Design review of a minibinder against a Sphingomonas DUF4174 protein

The target was a DUF4174 domain-containing protein from Sphingomonas, possibly a single domain of it: MVILLAVALAASPTLAQMRWDRRVLIVAAPSPQDPELAEQRRILDNWTTKRDERDLTVVEIVGDQVRGAGDNAPALRRKFRLPPTFTAILIGKDGGENLRSAHPFPAVVLERTIDAMPMRRAGRR

The site centred on a target strand from Asn98 to Ser101, the loop after it, and a helix carrying Val109, Arg112, Thr113 and Ala116. All structures and outcomes here were computed, not measured in a laboratory.

The starting design was a 67-residue minibinder: MDFDEMYDKIYEYVKRYLRENGLDAEKLKRDKVFFVLNSDGSMRIFVLGFDLEIELSKEEAKKVLSA

The predicted pose of the binder on its target:
């Protein structure tokens, strides 16, 4: 009998490992109590189906904690030159930064931006 | 050019665009302006309070960002 241990330790992939597979929405905030973070979360929670259809992974960077990616917070903050305030960044499957804002992205902005990307326009996910 | 400088240039461009098109630029809010810089250098700007999307060619985007 072969018991395949379900890897409950799902080490999140790094951004580099997600390239060509996932689009990434970086949501960076200075603290868990940031009201812009709360608003971005609310928008994303109401947009789950369309988010999944577009292969979008949400990576939160809150203080020194990272959720959704295996990278560490200092490395990501340097890579994207994140200020100490709320920042959201949309990254295409090619790893390129497509959209950046100091305010939460409305779902319509995310949807239209992703749907304009070359892979998406060509009928691929 | 850092993001805040780029955003400020885009925001000022949107104000001019609204005025040139007879729209009330005084109603423009900073949290309602978003932009996409495409890999080919072209740009799309979302102006949510006006239901407006502005598409800039690579050359137009360069001009806005270098103003």
């Amino acid at each position: 009998m072969v018991i395949l241990l379900a890897v409950a330790l799902a080490a999140s992939p790094t951004l580099a490992q997600m390239r060509w597979d996932r689009r990434v929405l970086i949501v960076a905030a200075p603290s868990p109590q940031d009201p812009e973070l709360a608003e971005q979360r609310r928008i994303l929670d109401n947009w789950t189906t369309k988010r999944d259809e577009r292969d979008l992974t949400v990576v939160e960077i809150v203080g020194d904690q990272v959720r959704g990616a295996g990278d560490n917070a200092p490395a990501l903050r340097r890579k994207f030159r994140l200020p100490p305030t709320f920042t959201a960044i949309l990254i295409g499957k090619d790893g390129g930064e497509n959209l950046r804002s100091a305010h939460p992205f409305p779902a319509v902005v995310l949807e239209r931006t992703i749907d304009a990307m070359p892979m998406r326009r060509a009928g691929r996910r | 050019m850092d993001f805040d400088e780029m955003y400020d240039k885009i925001y000022e461009y949107v104000k001019r665009y609204l005025r040139e098109n007879g729209l009330d630029a005084e109603k423009l809010k900073r949290d309602k302006v978003f932009f996409v810089l495409n890999s080919d250098g072209s740009m799309r700007i979302f102006v949510l309070g006006f239901d407006l999307e502005i598409e800039l060619s690579k050359e137009e985007a360069k001009k806005v960002l270098s103003a």

Each trial mutated the parent, the best binder so far. The first parent had no reliably modelled position on the target.

Trial 1 changed Phe35 to Trp and Glu53 to Pro, in the binder's first and third strands, neither with assignable contacts. The pair was predicted to disfavor binding. The variant also lacked a reliable placement, so contacts offered no explanation, though proline may have disturbed its strand.

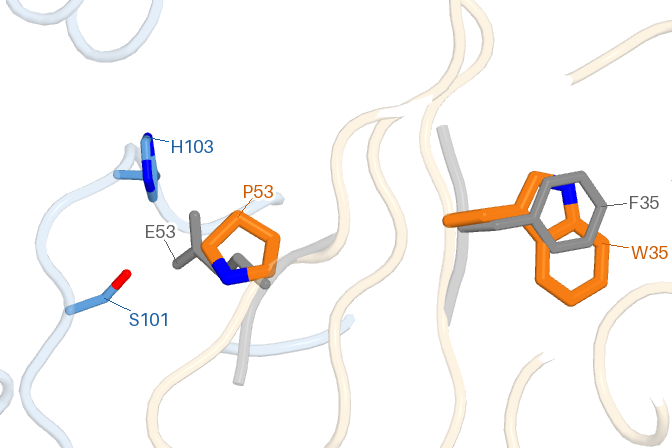
Phe35 to Trp and Glu53 to Pro, with the old binder laid onto the new pose, old side chains gray, new ones orange, and target Ser101 and His103 blue. Each close-up shows one of several predicted models, with close polar atoms joined by dashes; the text follows the consensus of the predictions, so the two can differ.

Trial 2 changed Phe3 to Gln in the first helix and Leu37 to His in the first strand, again without known contacts. There was reason to expect neither stronger nor weaker binding. The placement stayed uncertain, and the starting design remained the parent.

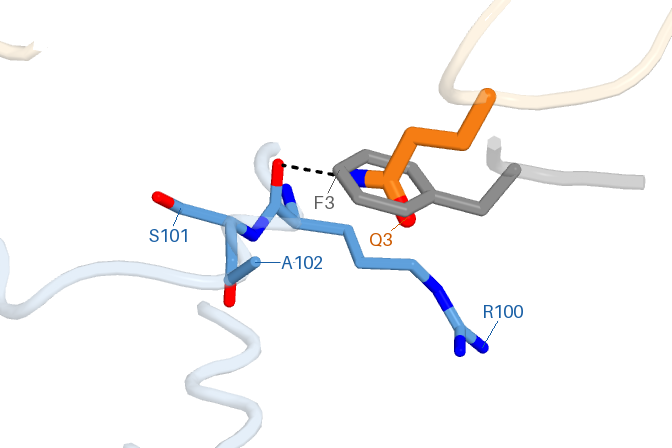
Phe3 to Gln, with target Arg100, Ser101 and Ala102.

Trial 3 changed Leu37 to Asn and Asn38 to Phe, first-strand neighbors with no defined partners. The predicted hold was tighter, and this became the parent. Asn37 hydrogen-bonded with target Asn98, including backbone to backbone, while Phe38 rested against target Ala116. Strand pairing and a nonpolar contact probably helped fix the binder in place, though neither mutation was tested alone.

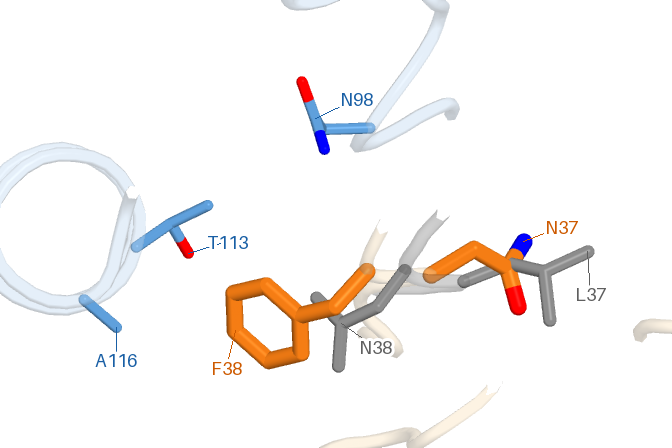
Leu37 to Asn and Asn38 to Phe, with target Asn98, Thr113 and Ala116.

Trial 4 changed Asp31 to Arg, in a loop against target His103, and Phe35 to Ala, where the ring had only grazed target Asn98 and Leu99. The prediction placed the variant above the parent, and both mutations were kept. Arg31 still lay against that histidine, and Ala35 remained marginal. The contacts did not explain the gain, although the reversed charge may have suited the surroundings.

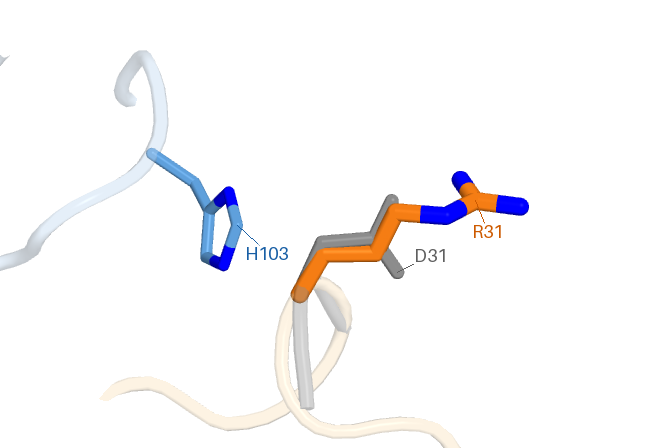
Asp31 to Arg, with target His103.

Trial 5 returned Arg31 to Asp, beside target His103, and changed Leu48 to Glu, in a loop resting on target Pro106 and Val109. The binder was predicted to bind far less readily, and the parent stood. No dependable placement remained. A carboxylate would plausibly be costly against those nonpolar residues, but the lost arginine may also have mattered.

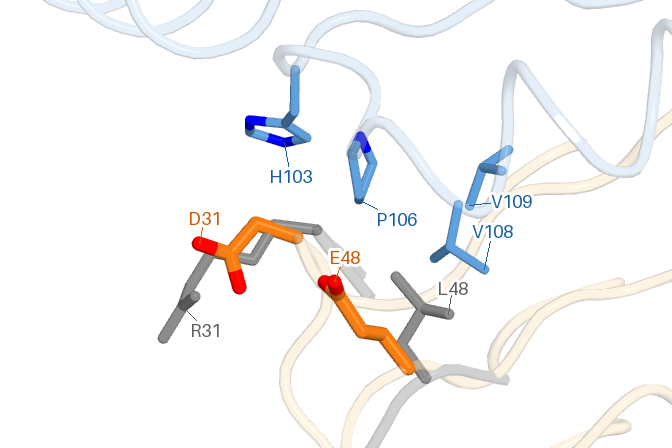
Leu48 to Glu and Arg31 to Asp, with target His103, Pro106, Val108 and Val109.

Trial 6 changed Asn37 to Gln, at the hydrogen bonds to target Asn98, and Leu48 to Val, over target Pro106 and Val109. Together they were predicted to disfavor binding, and the variant was dropped. Both new residues only brushed those partners, and the hydrogen bonds were gone. The longer amide may have shifted the strand out of alignment.

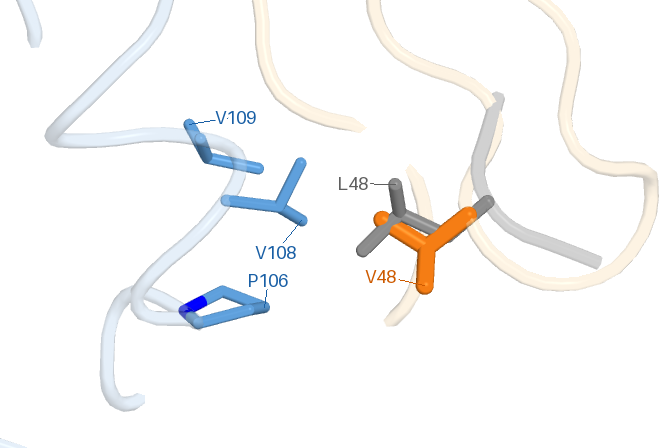
Leu48 to Val, with target Pro106, Val108 and Val109.

Trial 7 changed Asn37 to Leu, opposite target Asn98, and Arg44 to Gln, a second-strand position at the fringe of target Arg112 and Ala116. Much weaker binding was expected, so the parent stayed. The binder no longer settled on the site. This suggested that Asn37 supported the strand pairing, though the second mutation clouded that reading.

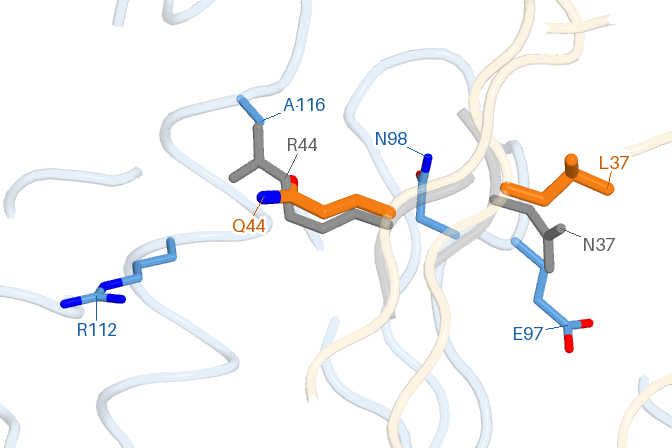
Asn37 to Leu and Arg44 to Gln, with target Glu97, Asn98, Arg112 and Ala116.

Trial 8 changed Phe38 to Asn and, in the second strand, Phe46 to Asn. The former ring had touched target Ala116, the latter target Val109 and Arg112. The modelled hold was far looser, and neither was kept. The placement became uncertain, probably because small polar amides could not replace aromatic rings along the target helix.

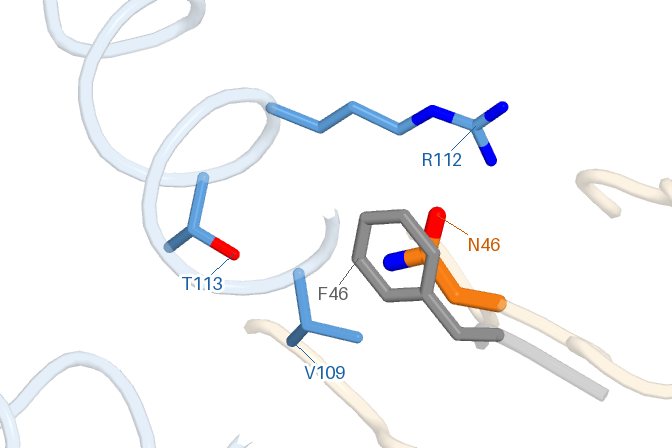
Phe46 to Asn, with target Val109, Arg112 and Thr113.

Trial 9 changed Arg31 to Gln, against target His103, and Arg44 to Phe, which as arginine had skimmed target Arg112 and Ala116. The computation put it far below the parent. Gln31 kept the histidine contact, while Phe44 found no lasting partner. Such modest contact changes did not explain the drop, though the loss of positive charge might have contributed.

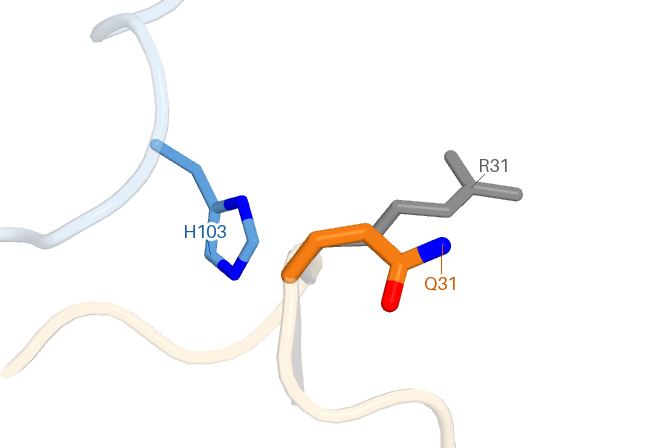
Arg31 to Gln, with target His103.

Trial 10 changed Phe34 to Met and Phe46 to Val. Phe34, in the first strand, had nestled among target Ser101, Phe105, Pro106 and Val109, and Phe46 had covered target Val109 and Arg112. The variant was predicted to bind far less readily and was discarded. Its position was unresolved. Both replacements were nonpolar, suggesting that ring size or shape mattered at one or both positions.

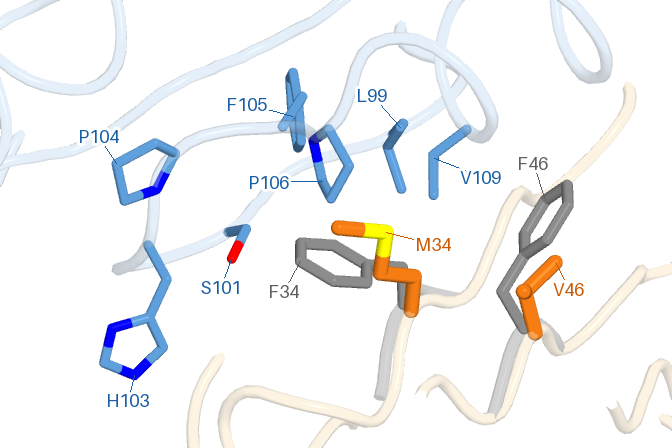
Phe34 to Met and Phe46 to Val, with the variant laid onto the earlier design's pose near target Ser101, Phe105, Pro106 and Val109.

Trial 11 changed Leu48 to Lys, over target Pro106 and Val109, and Glu53 to Asp, where glutamate had formed a salt bridge with target Arg112. The pair strongly disfavored predicted binding, leaving the parent in place. No clear arrangement emerged. Lysine may have brought charge onto a nonpolar patch, and the shorter aspartate may have fallen short of the arginine.

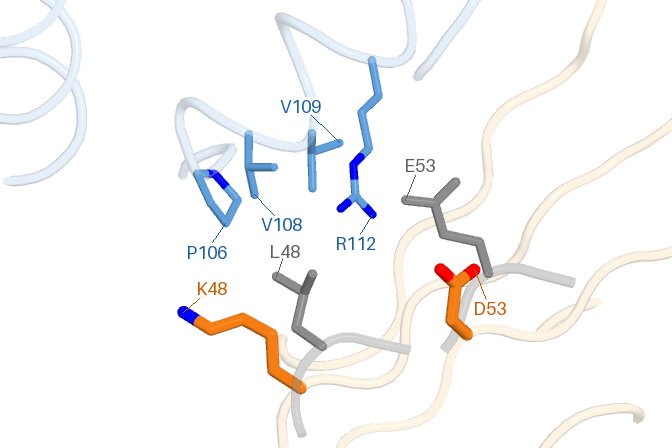
Leu48 to Lys and Glu53 to Asp, with target Pro106, Val108, Val109 and Arg112.

Trial 12 changed Leu18 to Ala, a first-helix position without persistent target contact, and Ala35 to Phe, at the edge of target Asn98 and Leu99. There was reason to expect far weaker binding, and the parent was retained. Phe35 grazed only target Leu99, and Ala18 still had no partner. Binder Val36 and Asn37 lost their packing and hydrogen bonds, respectively, with target Asn98. Altered packing within the binder may have displaced the strand.

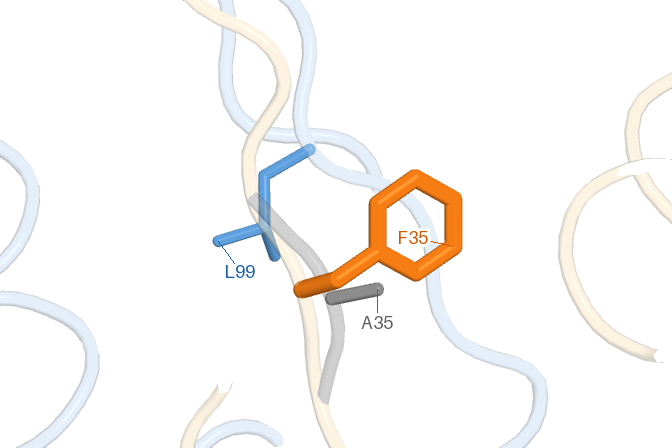
Ala35 to Phe, with target Leu99.

Trial 13 changed Arg31 to Lys, at target His103, and Phe34 to Leu, among target Ser101, Phe105, Pro106 and Val109. The predicted hold was far looser, and both were dropped. The binder lost its defined position despite conserving charge and nonpolar character. The flat ring, the guanidinium group or both were probably hard to replace.

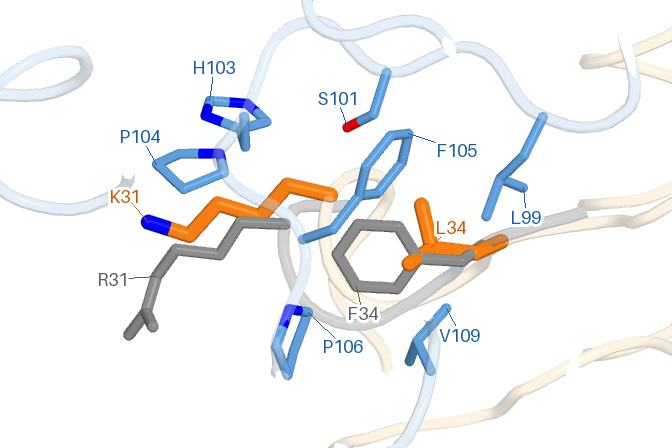
Phe34 to Leu and Arg31 to Lys, with target residues including His103, Phe105, Pro106 and Val109.

Trial 14 changed Phe46 to Trp, on target Val109 and Arg112, and Glu53 to Met, at the salt bridge to that arginine. The prediction placed it far below the parent. No trustworthy placement survived. The larger ring may have crowded the target helix, and methionine could not supply the negative charge.

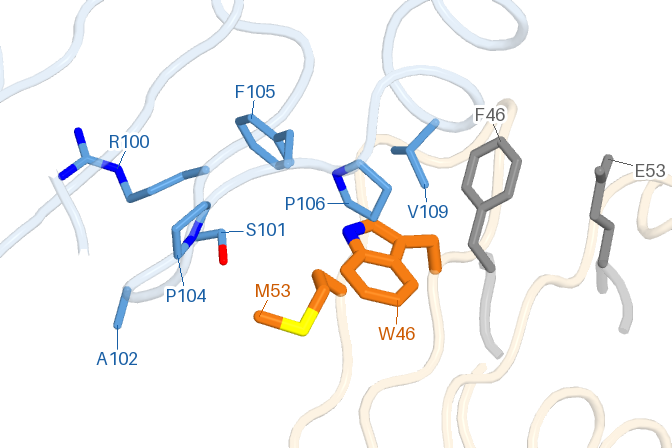
Phe46 to Trp and Glu53 to Met, with target residues including Phe105, Pro106 and Val109.

Trial 15 changed Val36 to Ala and Leu48 to Val. Val36, in the first strand, had pressed against target Asn98, Leu99 and Thr113, and Leu48 against target Pro106 and Val109. The binder was predicted to bind far more readily and became the parent. Ala36 retained target Leu99 and Thr113, while Val48 touched its partners only lightly. Binder Phe34 gained contact with target Pro104, and binder Phe38 with target Thr113. Smaller side chains may have let these rings settle closer. Val48 had also appeared in the unfavorable trial 6, hinting at a role for Ala36, but neither was isolated.

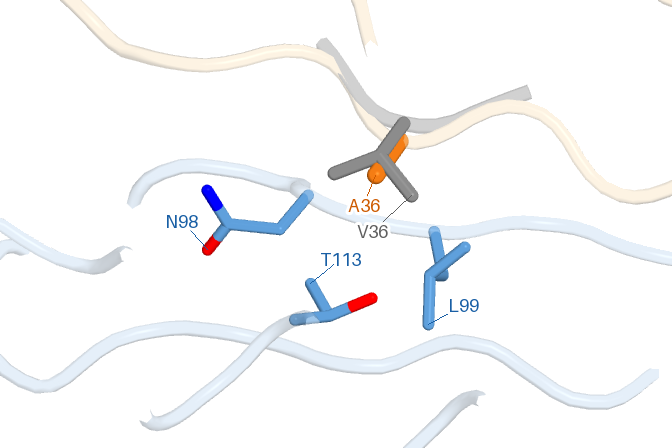
Val36 to Ala, with target Asn98, Leu99 and Thr113.

Trial 16 changed Val14 to Ala, in the first helix without a steady target partner, and Ala35 to Phe, bordering target Asn98 and Leu99. The pair was predicted to be binding-neutral, and the parent stayed. Contacts at both positions were unchanged. Phe35 thus seemed tolerable here, so the loss in trial 12 may have reflected Ala18 or the different parent.

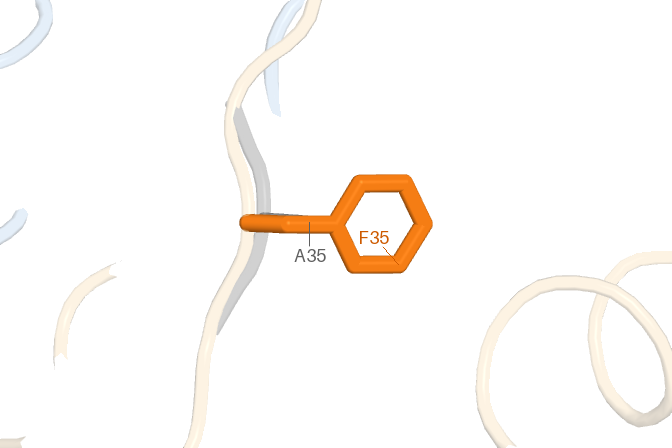
Ala35 to Phe, with no target residue close enough to be drawn.

The best design came from trial 15, with a confidently modelled interface and far better predicted binding than the start: MDFDEMYDKIYEYVKRYLRENGLDAEKLKRRKVFAANFSDGSMRIFVVGFDLEIELSKEEAKKVLSA

It carried Asp31 to Arg, Phe35 to Ala, Val36 to Ala, Leu37 to Asn, Asn38 to Phe and Leu48 to Val. In its model, binder Arg31 also formed a salt bridge with target Glu36, and binder Phe3 lay against target Arg100.

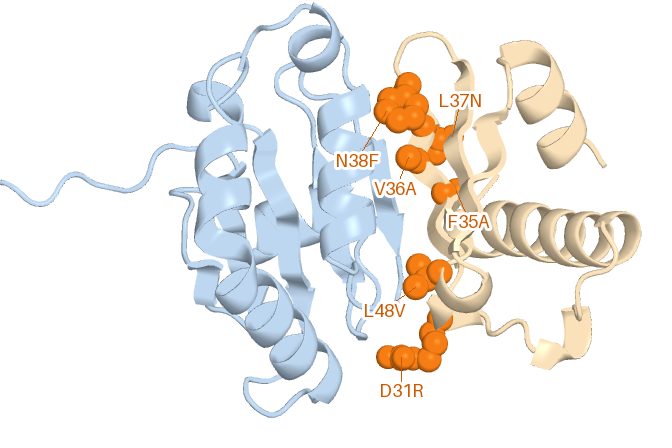
The final complex, with the target pale blue, the binder pale orange and side chains that differ from the start as orange spheres.

The predictions favored a binder strand paired with target Asn98 through Asn37, supported by phenylalanines: Phe34 at the target loop around Phe105, and Phe38 and Phe46 along the target helix. They favored complementary charges, with Arg31 facing target Glu36 and Glu53 facing target Arg112, and small nonpolar residues together at binder positions 36 and 48. Binder position 35 made little contact. Bearing in mind that mutations always came in pairs, the predictions argued against replacing those rings, Asn37 or the salt-bridging residues, even conservatively, and against charge at binder position 48.